Biochemist: A tryptophan sits on a loop beside a stretch of arginine-rich surface on our target, a PepSY domain-containing protein from unclassified Betaproteobacteria. Facing that site is a helical minibinder of 71 residues.

The target: MRKISLLAILLAALPAAAYDVNGVALGAHENEVKKRFPSIHCQELQWKSLAAERRCDDSKVAFGGAEVRITFYLKRNAVQAFDLRFDPKDIDRIAAFAKLRYGAPASETRDNIETAGKAARQIYKLLWEKGDEHAVLVAQPDKRRGTLSVSRGNFDEEIYRVR

The starting binder: MTLEEKVREYIKDEYDDDEELVEKYLKLLENPEVKKLIKDKVKKLKKIFGDDEDAAIEYVFEEYLPIWLKK

Structure prediction before any mutation:
């Protein structure tokens, strides 16, 4: 066997990002987002945020056989969080695909909400956690959109500070 | 669906039926210059979002409407 002087590629073991959409996960650069989503639209936020500087939006994206809208939030050319928005009728399809891709959720709940004068309704929620990264899937029958949100740290508290 | 109806749906989804916020945005929409600005931005963004008017409207509501409310 010929000795190939392979650099033993000791990749310093960077923690692999846990949750992705079409191969784009937290930490991805904007060029990688544009490569995976060729029709995506990116621009600077119209206001300053502690959590992000830019957003990239695409609609009519396929995820688990359903159509979703996606938003990536970026700071210093790296994805800090992303949101998928989908029609709640697709919740079973999206949940099944997310479980296959992300593994077993840390929590799966179906809470009944009763409000006086309204029909009882159910909130479906899945939670995944790995390190400081988390993914949350939520759908309610009375809202126009279900969401799958992936972020880390305090992103959700910091993104809308000036709105 | 009117812009006013779309604002109410947006607030229901994002802010859990915050009626005070709805009233502030509806008052903003009474200004015809604001309505025209929204419609013009939606028209541009619709081309970008593959003729997805709802995505374009939601983008305008997220990125621009809160800034205009502070004026």
């Amino acid at each position: 066997m010929r000795k190939i002087s392979l650099l033993a590629i000791l990749l310093a073991a960077l923690p692999a990002a846990a949750y992705d959409v079409n191969g784009v996960a937290l930490g991805a650069h904007e060029n990688e987002v544009k490569k995976r989503f060729p029709s995506i639209h990116c621009q600077e936020l119209q206001w300053k945020s502690l959590a992000a500087e830019r957003r990239c939006d695409d609609s009519k994206v396929a995820f688990g056989g359903a159509e979703v809208r996606i938003t990536f939030y970026l700071k210093r050319n790296a994805v800090q969080a992303f949101d998928l928005r989908f029609d709640p009728k697709d919740i079973d399809r999206i949940a099944a695909f997310a479980k296959l891709r992300y593994g077993a959720p840390a929590s799966e709940t179906r809470d009944n909400i009763e409000t006086a004068g309204k029909a009882a309704r159910q909130i479906y929620k899945l939670l995944w956690e790995k390190g400081d990264e988390h993914a949350v899937l939520v759908a309610q029958p009375d809202k126009r959109r279900g969401t799958l949100s992936v972020s880390r740290g305090n992103f959700d508290e910091e993104i809308y500070r000036v709105r | 669906m009117t812009l006013e109806e779309k604002v109410r749906e947006y607030i229901k989804d994002e802010y859990d039926d915050d009626e005070e916020l709805v009233e502030k945005y509806l008052k903003l929409l009474e200004n015809p210059e604001v309505k025209k600005l929204i419609k013009d931005k939606v028209k541009k963004l619709k081309k970008i979002f593959g003729d997805d008017e709802d995505a374009a409207i939601e983008y305008v509501f997220e990125e621009y409407l809160p800034i205009w409310l502070k004026k």

How do they meet?

Structural biologist: The binder's fourth helix runs across the target's strands, past R69 and R55, to that tryptophan, W47. Its first helix meets target K143 and R144, while its third helix and the following loop reach target H41, S59 and K60. All the structures and binding effects here are computed, and would take experiments to confirm.

Biochemist: The first round changes the binder by Y10F+I67V. Is binding up, down or flat?

Structural biologist: Up, by prediction, so this becomes the current lead. On helix 4, the smaller valine rests against target Q46 and W47 as isoleucine does, and either ring at position 10 only grazes target R144. Binder E62 gains a backbone hydrogen bond to target W47, but neither change can be credited alone.

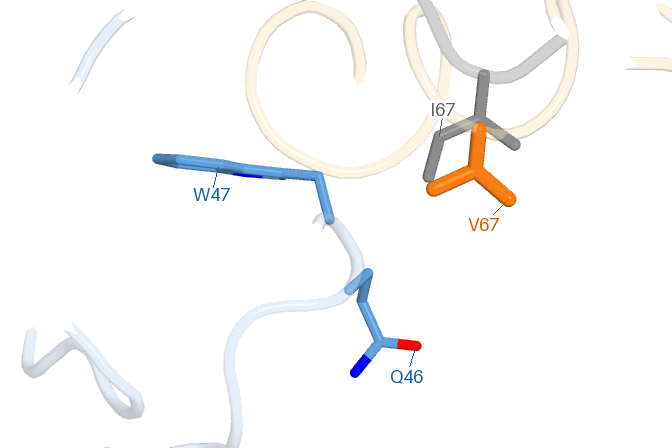
Binder change I67V, with the old side chain gray, the new one orange, and target Q46 and W47 blue. The close-ups each come from a single predicted structure, whose polar contacts are dashed; the text counts only contacts that most of the models share.

Biochemist: Is complex formation favoured or disfavoured by Y59W+E63Y?

Structural biologist: Strongly disfavoured in the prediction. In the current lead, binder Y59 hydrogen-bonds to target Q43, while binder E63 pairs with target R55 and hydrogen-bonds to Q46 and W47. The variant has no reliable placement, so lost polar contacts and added bulk are only plausible causes.

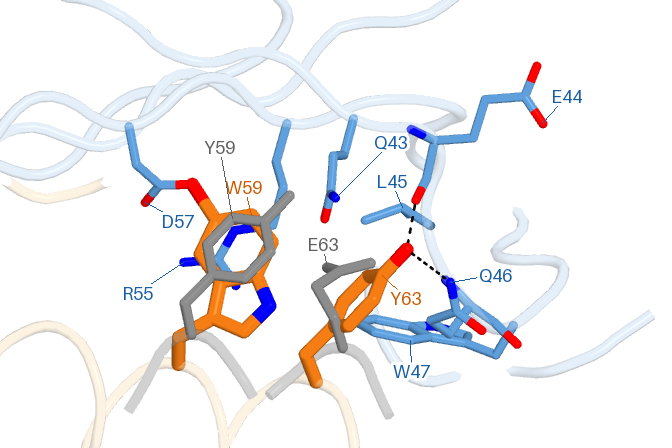
Y59W+E63Y, with target residues including Q43, Q46, W47 and R55.

Biochemist: I only have budget for variants that improve binding. Does Y64H qualify?

Structural biologist: It doesn't; predicted binding goes down. The helix 4 tyrosine leans on target Q46, whereas histidine finds no lasting partner. The binder shifts, gaining salt bridges but losing hydrogen bonds to target S59 and R144, so the larger ring may help seat it.

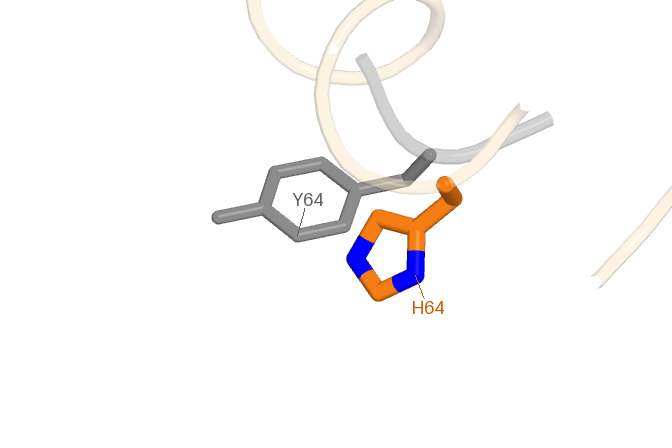
Y64H, with the old binder laid onto the new pose and no target residue near enough to draw.

Biochemist: Which way does binding go after F10I+D16E+Y59F?

Structural biologist: Down, as modelled. Binder I10 meets target R144, and binder E16 retains the salt bridge to target K143. Phenylalanine at 59 keeps the ring contacts but lacks the hydroxyl that bonds to target Q43. The pose also moves, and the blame can't be apportioned.

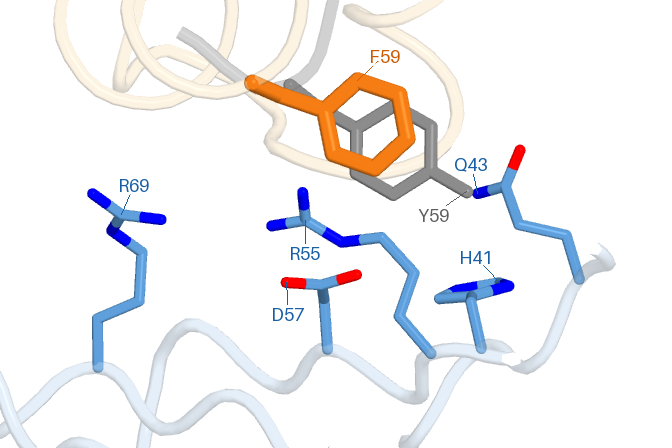
Y59F, with target residues including Q43, R55 and D57.

Biochemist: Does G50R favour or disfavour the complex?

Structural biologist: It is predicted to favour it greatly, and joins the current lead. Glycine, in the loop after helix 3, only brushes target K60. Arginine forms a salt bridge with target D58 and hydrogen-bonds to target S39 and the S59 backbone, while its own backbone bonds to K60. Its length and positive charge apparently suit this acidic spot on a largely basic surface.

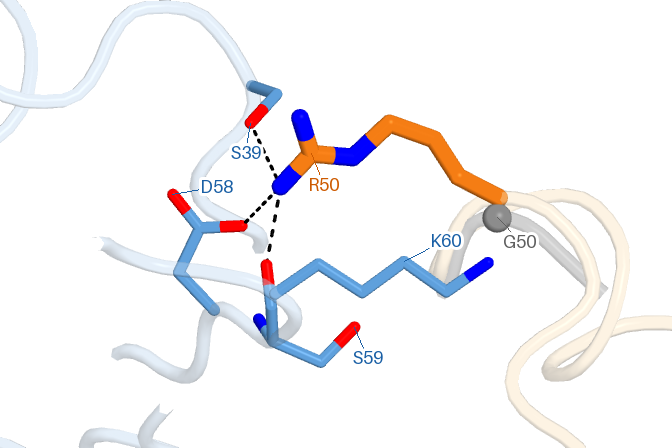
G50R, with target S39, D58, S59 and K60.

Biochemist: Would L45G+E62R+Y64F earn a place in my budget?

Structural biologist: No, computed binding falls sharply. Binder E62 forms salt bridges with target R55, R69 and R85. Arginine there finds target D83 and Y73, but sits near the positive R55, R85 and R145, which probably repel it. Binder F64 also loses the tyrosine's hydrogen bond to target Q43, and binder G45 gives up a faint contact with target H41.

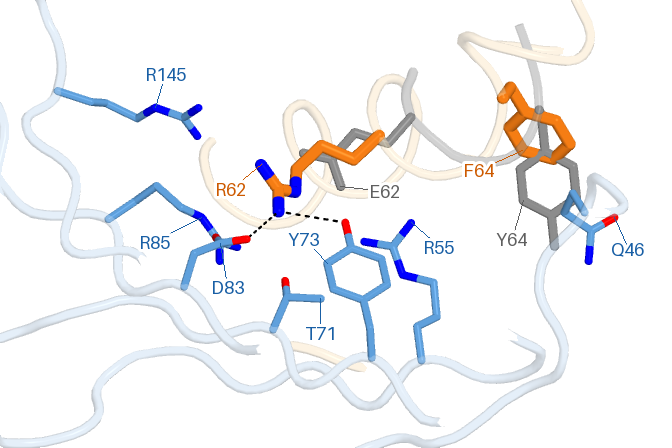
E62R+Y64F, with target residues including Q46, R55, D83 and R85.

Biochemist: Up, down or flat after K70M?

Structural biologist: Flat, by prediction, so the current lead keeps lysine. Neither side chain, at the end of helix 4, holds a steady contact with the target, which fits the indifference.

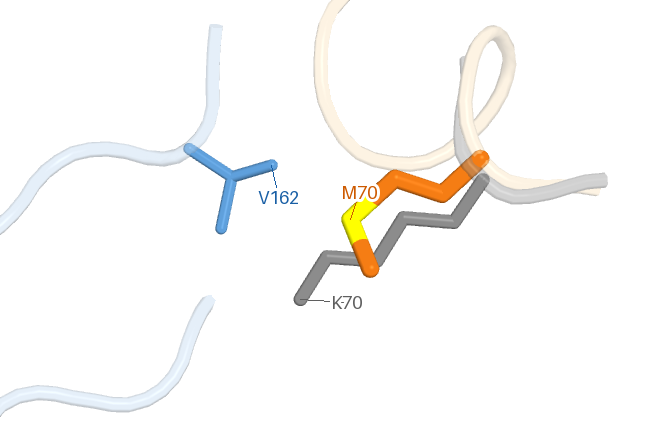
K70M, with target V162.

Biochemist: Is association favoured or disfavoured by E58R?

Structural biologist: Disfavoured, as computed. This helix 4 glutamate pairs with target R69 and R145. Arginine forfeits those bridges and puts a positive charge beside R69. As the only change, it points to a preference for acid here.

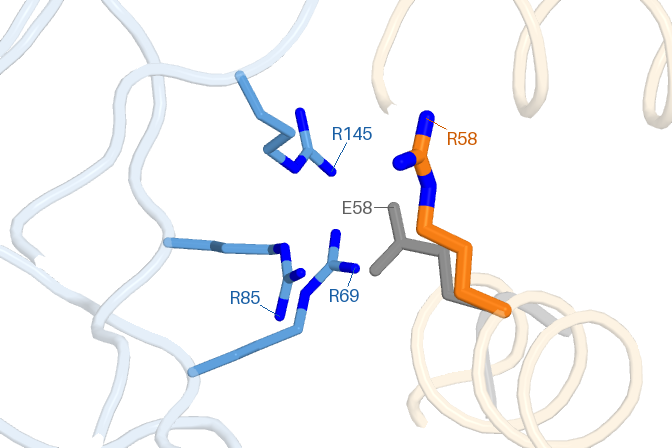
E58R, with target R69, R85 and R145.

Biochemist: Does P66I qualify for funding?

Structural biologist: It doesn't; expected binding drops. The helix 4 proline has no stable target contact, while isoleucine reaches target Y160. Elsewhere, salt bridges rearrange and binder E63 loses its hydrogen bond to target W47. That might outweigh the new hydrophobic contact, though the contacts don't settle it.

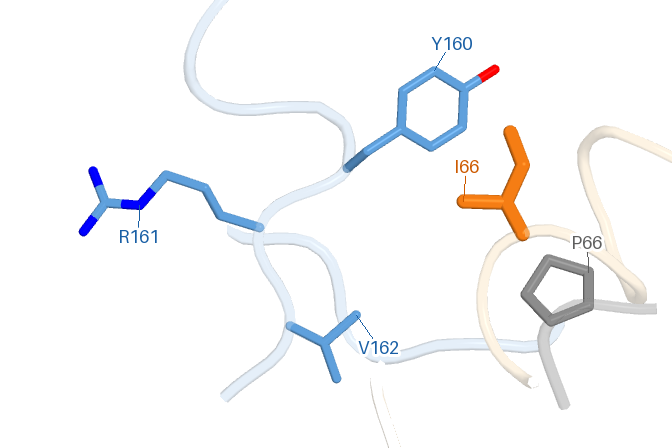
P66I, with target Y160, R161 and V162.

Biochemist: Where does binding go with L21K+E62K+Y64E?

Structural biologist: Far down, by prediction, with no trustworthy pose. Binder L21, on helix 2, has no regular target partner to lose. However, lysine at 62 reverses a charge facing target arginines, and glutamate at 64 removes the ring lying against target Q46. Either could be costly.

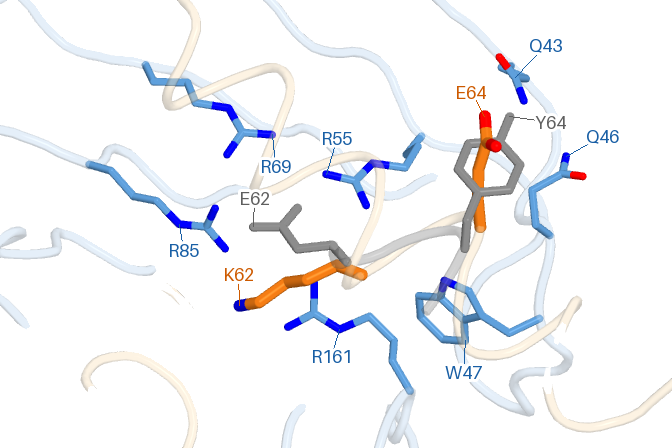
E62K+Y64E laid onto the earlier design's pose, with target residues including Q46, R55, R69 and R85.

Biochemist: Is complex formation helped or hindered by D13E?

Structural biologist: Neither; it is predicted to be about the same, and aspartate stays. On helix 1, it makes hydrogen bonds involving the backbone with target K143 and R144, whereas the longer glutamate merely skims them. The contacts don't explain why that costs so little.

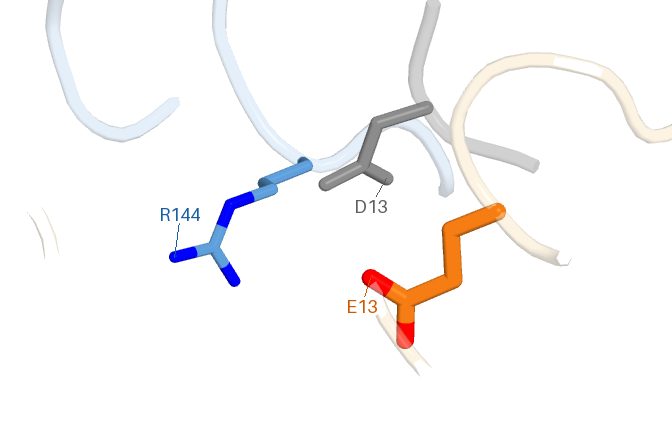
D13E, with the old binder laid onto the new pose and target R144.

Biochemist: Is A55D+Y59N+E63Y worth paying for?

Structural biologist: No, modelled binding is much weaker. In the current lead, binder A55 lightly touches target S59 and R69, binder Y59 lies over target R55 and D57, and binder E63 bridges to R55. The variant can't be placed with confidence, but removing both the ring and that acid plausibly undermines helix 4's hold.

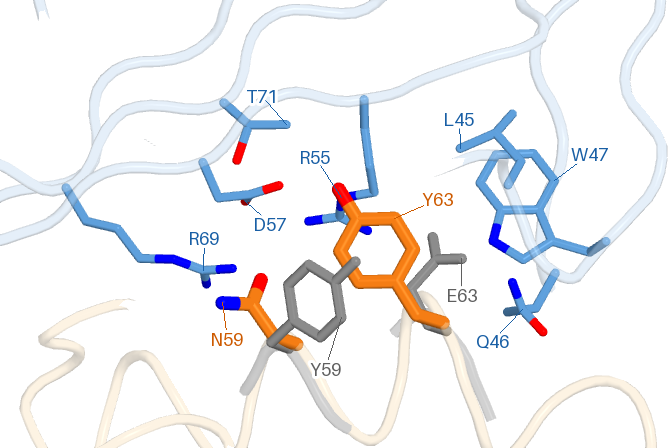
Y59N+E63Y laid onto the earlier design's pose, with target residues including W47, R55 and D57.

Biochemist: Does binding rise, fall or hold after I48Q+A55W+E62K?

Structural biologist: It falls steeply in the prediction. Binder Q48 preserves the contact with target H41, and binder W55 settles against target D57 and R69. Lysine at 62, however, trades glutamate's salt bridges for a like charge near target R85. Every variant with a positive residue there fares badly, which suggests repulsion, although each carries other changes.

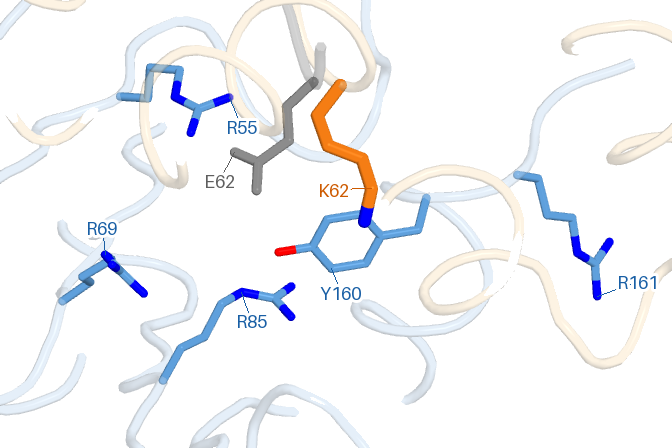
E62K, with target residues including R55, R69 and R85.

Biochemist: Is the complex favoured or disfavoured by I38V+F61V+P66I?

Structural biologist: Favoured, as modelled, and all three enter the current lead. Binder positions 38 and 61 have no steady target contact before or after. Binder I66 now nestles against target W47 as well as Y160, and binder E63 keeps its bond to W47. Since P66I alone does worse, one or both valines may help indirectly, perhaps by letting helix 4 settle differently.

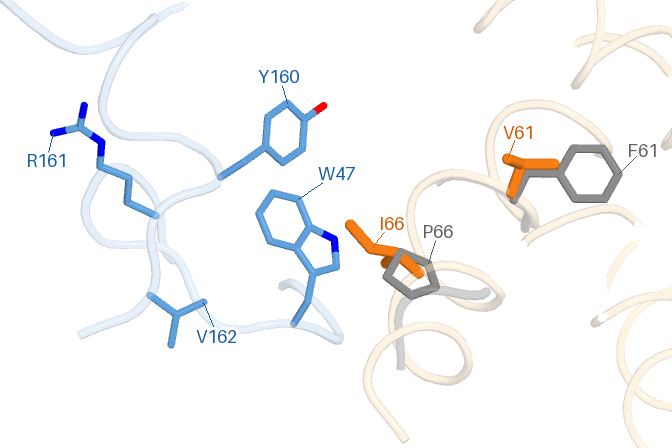
F61V+P66I, with target W47, Y160, R161 and V162.

Biochemist: Does I48S+R50L make the budget?

Structural biologist: It doesn't; predicted binding drops a long way. Serine on helix 3 loses isoleucine's contact with target H41. Leucine can't reproduce arginine's hydrogen bonds or its salt bridge to target D58, and only grazes target S59. Neighbouring binder F49 also lets go of target D57 and S59, so that whole edge seems to loosen.

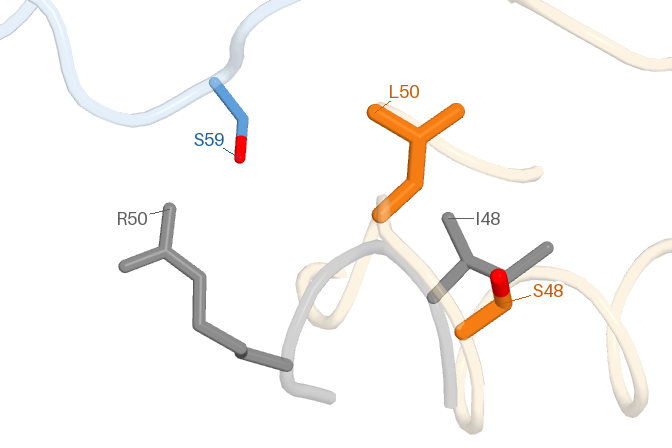
I48S+R50L, with the old binder laid onto the new pose and target S59.

Biochemist: And F10Y+E63M: up, down or flat?

Structural biologist: Far down, as computed. Methionine still fits against target L45, Q46 and R55, but lacks glutamate's salt bridge to R55 and hydrogen bonds to W47 and the Q46 backbone. Filling the space seems insufficient. Binder Y10 also touches target R145 less than phenylalanine does, so the cause isn't isolated.

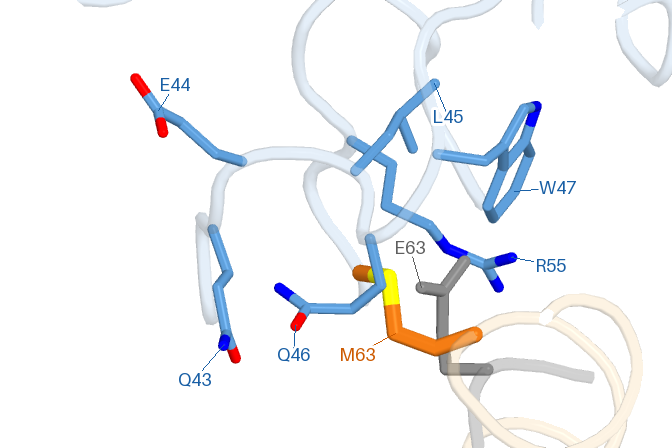
E63M, with target residues including L45, Q46, W47 and R55.

Biochemist: Does Y59Q favour or disfavour complex formation?

Structural biologist: It is predicted to disfavour it heavily. Glutamine still lies against target R55 and D57, but hydrogen-bonds to D57 instead of Q43, and binder E58 loses its bridge to target R85. Tyrosine probably suits this spot by combining a flat ring with a hydroxyl that reaches Q43.

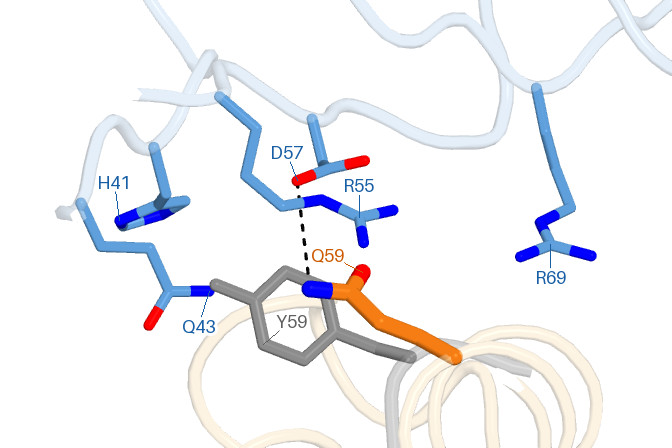
Y59Q, with target residues including Q43, R55 and D57.

Biochemist: Which design comes out best overall?

Structural biologist: The one carrying Y10F+I38V+G50R+F61V+P66I+I67V. It is predicted to bind far better than the start, with a confidently modelled interface.

Its sequence: MTLEEKVREFIKDEYDDDEELVEKYLKLLENPEVKKLVKDKVKKLKKIFRDDEDAAIEYVVEEYLIVWLKK

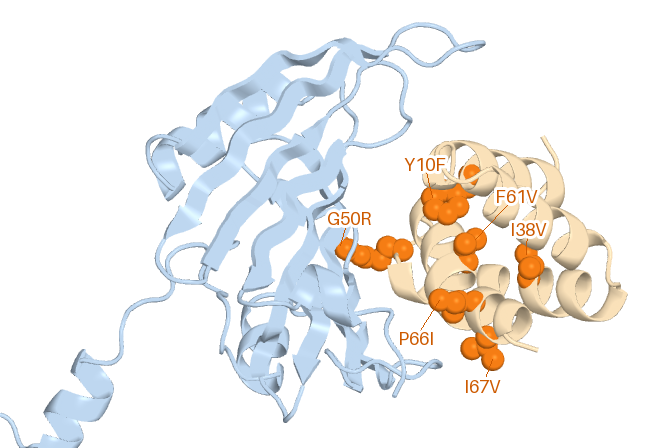
The whole final complex, with the target pale blue, the binder pale orange, and side chains that differ from the start as orange spheres.

Biochemist: So what does this target want from a binder?

Structural biologist: The predictions favour an acidic helix 4 facing the target's arginines, with glutamates at binder positions 58, 62 and 63, the last also hydrogen-bonding to target Q46 and W47. They favour tyrosines at 59 and 64, which offer both ring contacts and hydrogen bonds to target Q43. The clearest single gain is arginine at binder position 50, reaching target D58.

Around that core, they favour hydrophobic contacts from binder I48 to target H41 and from binder I66 to target W47 and Y160, though I66 helps only in the company of I38V+F61V. Binder position 13 tolerates glutamate, and 70 tolerates methionine. They argue against positive charge at 58 or 62, replacing either tyrosine, and hydrophobic substitutes at 50 or 63, although several of those warnings rest on changes made together.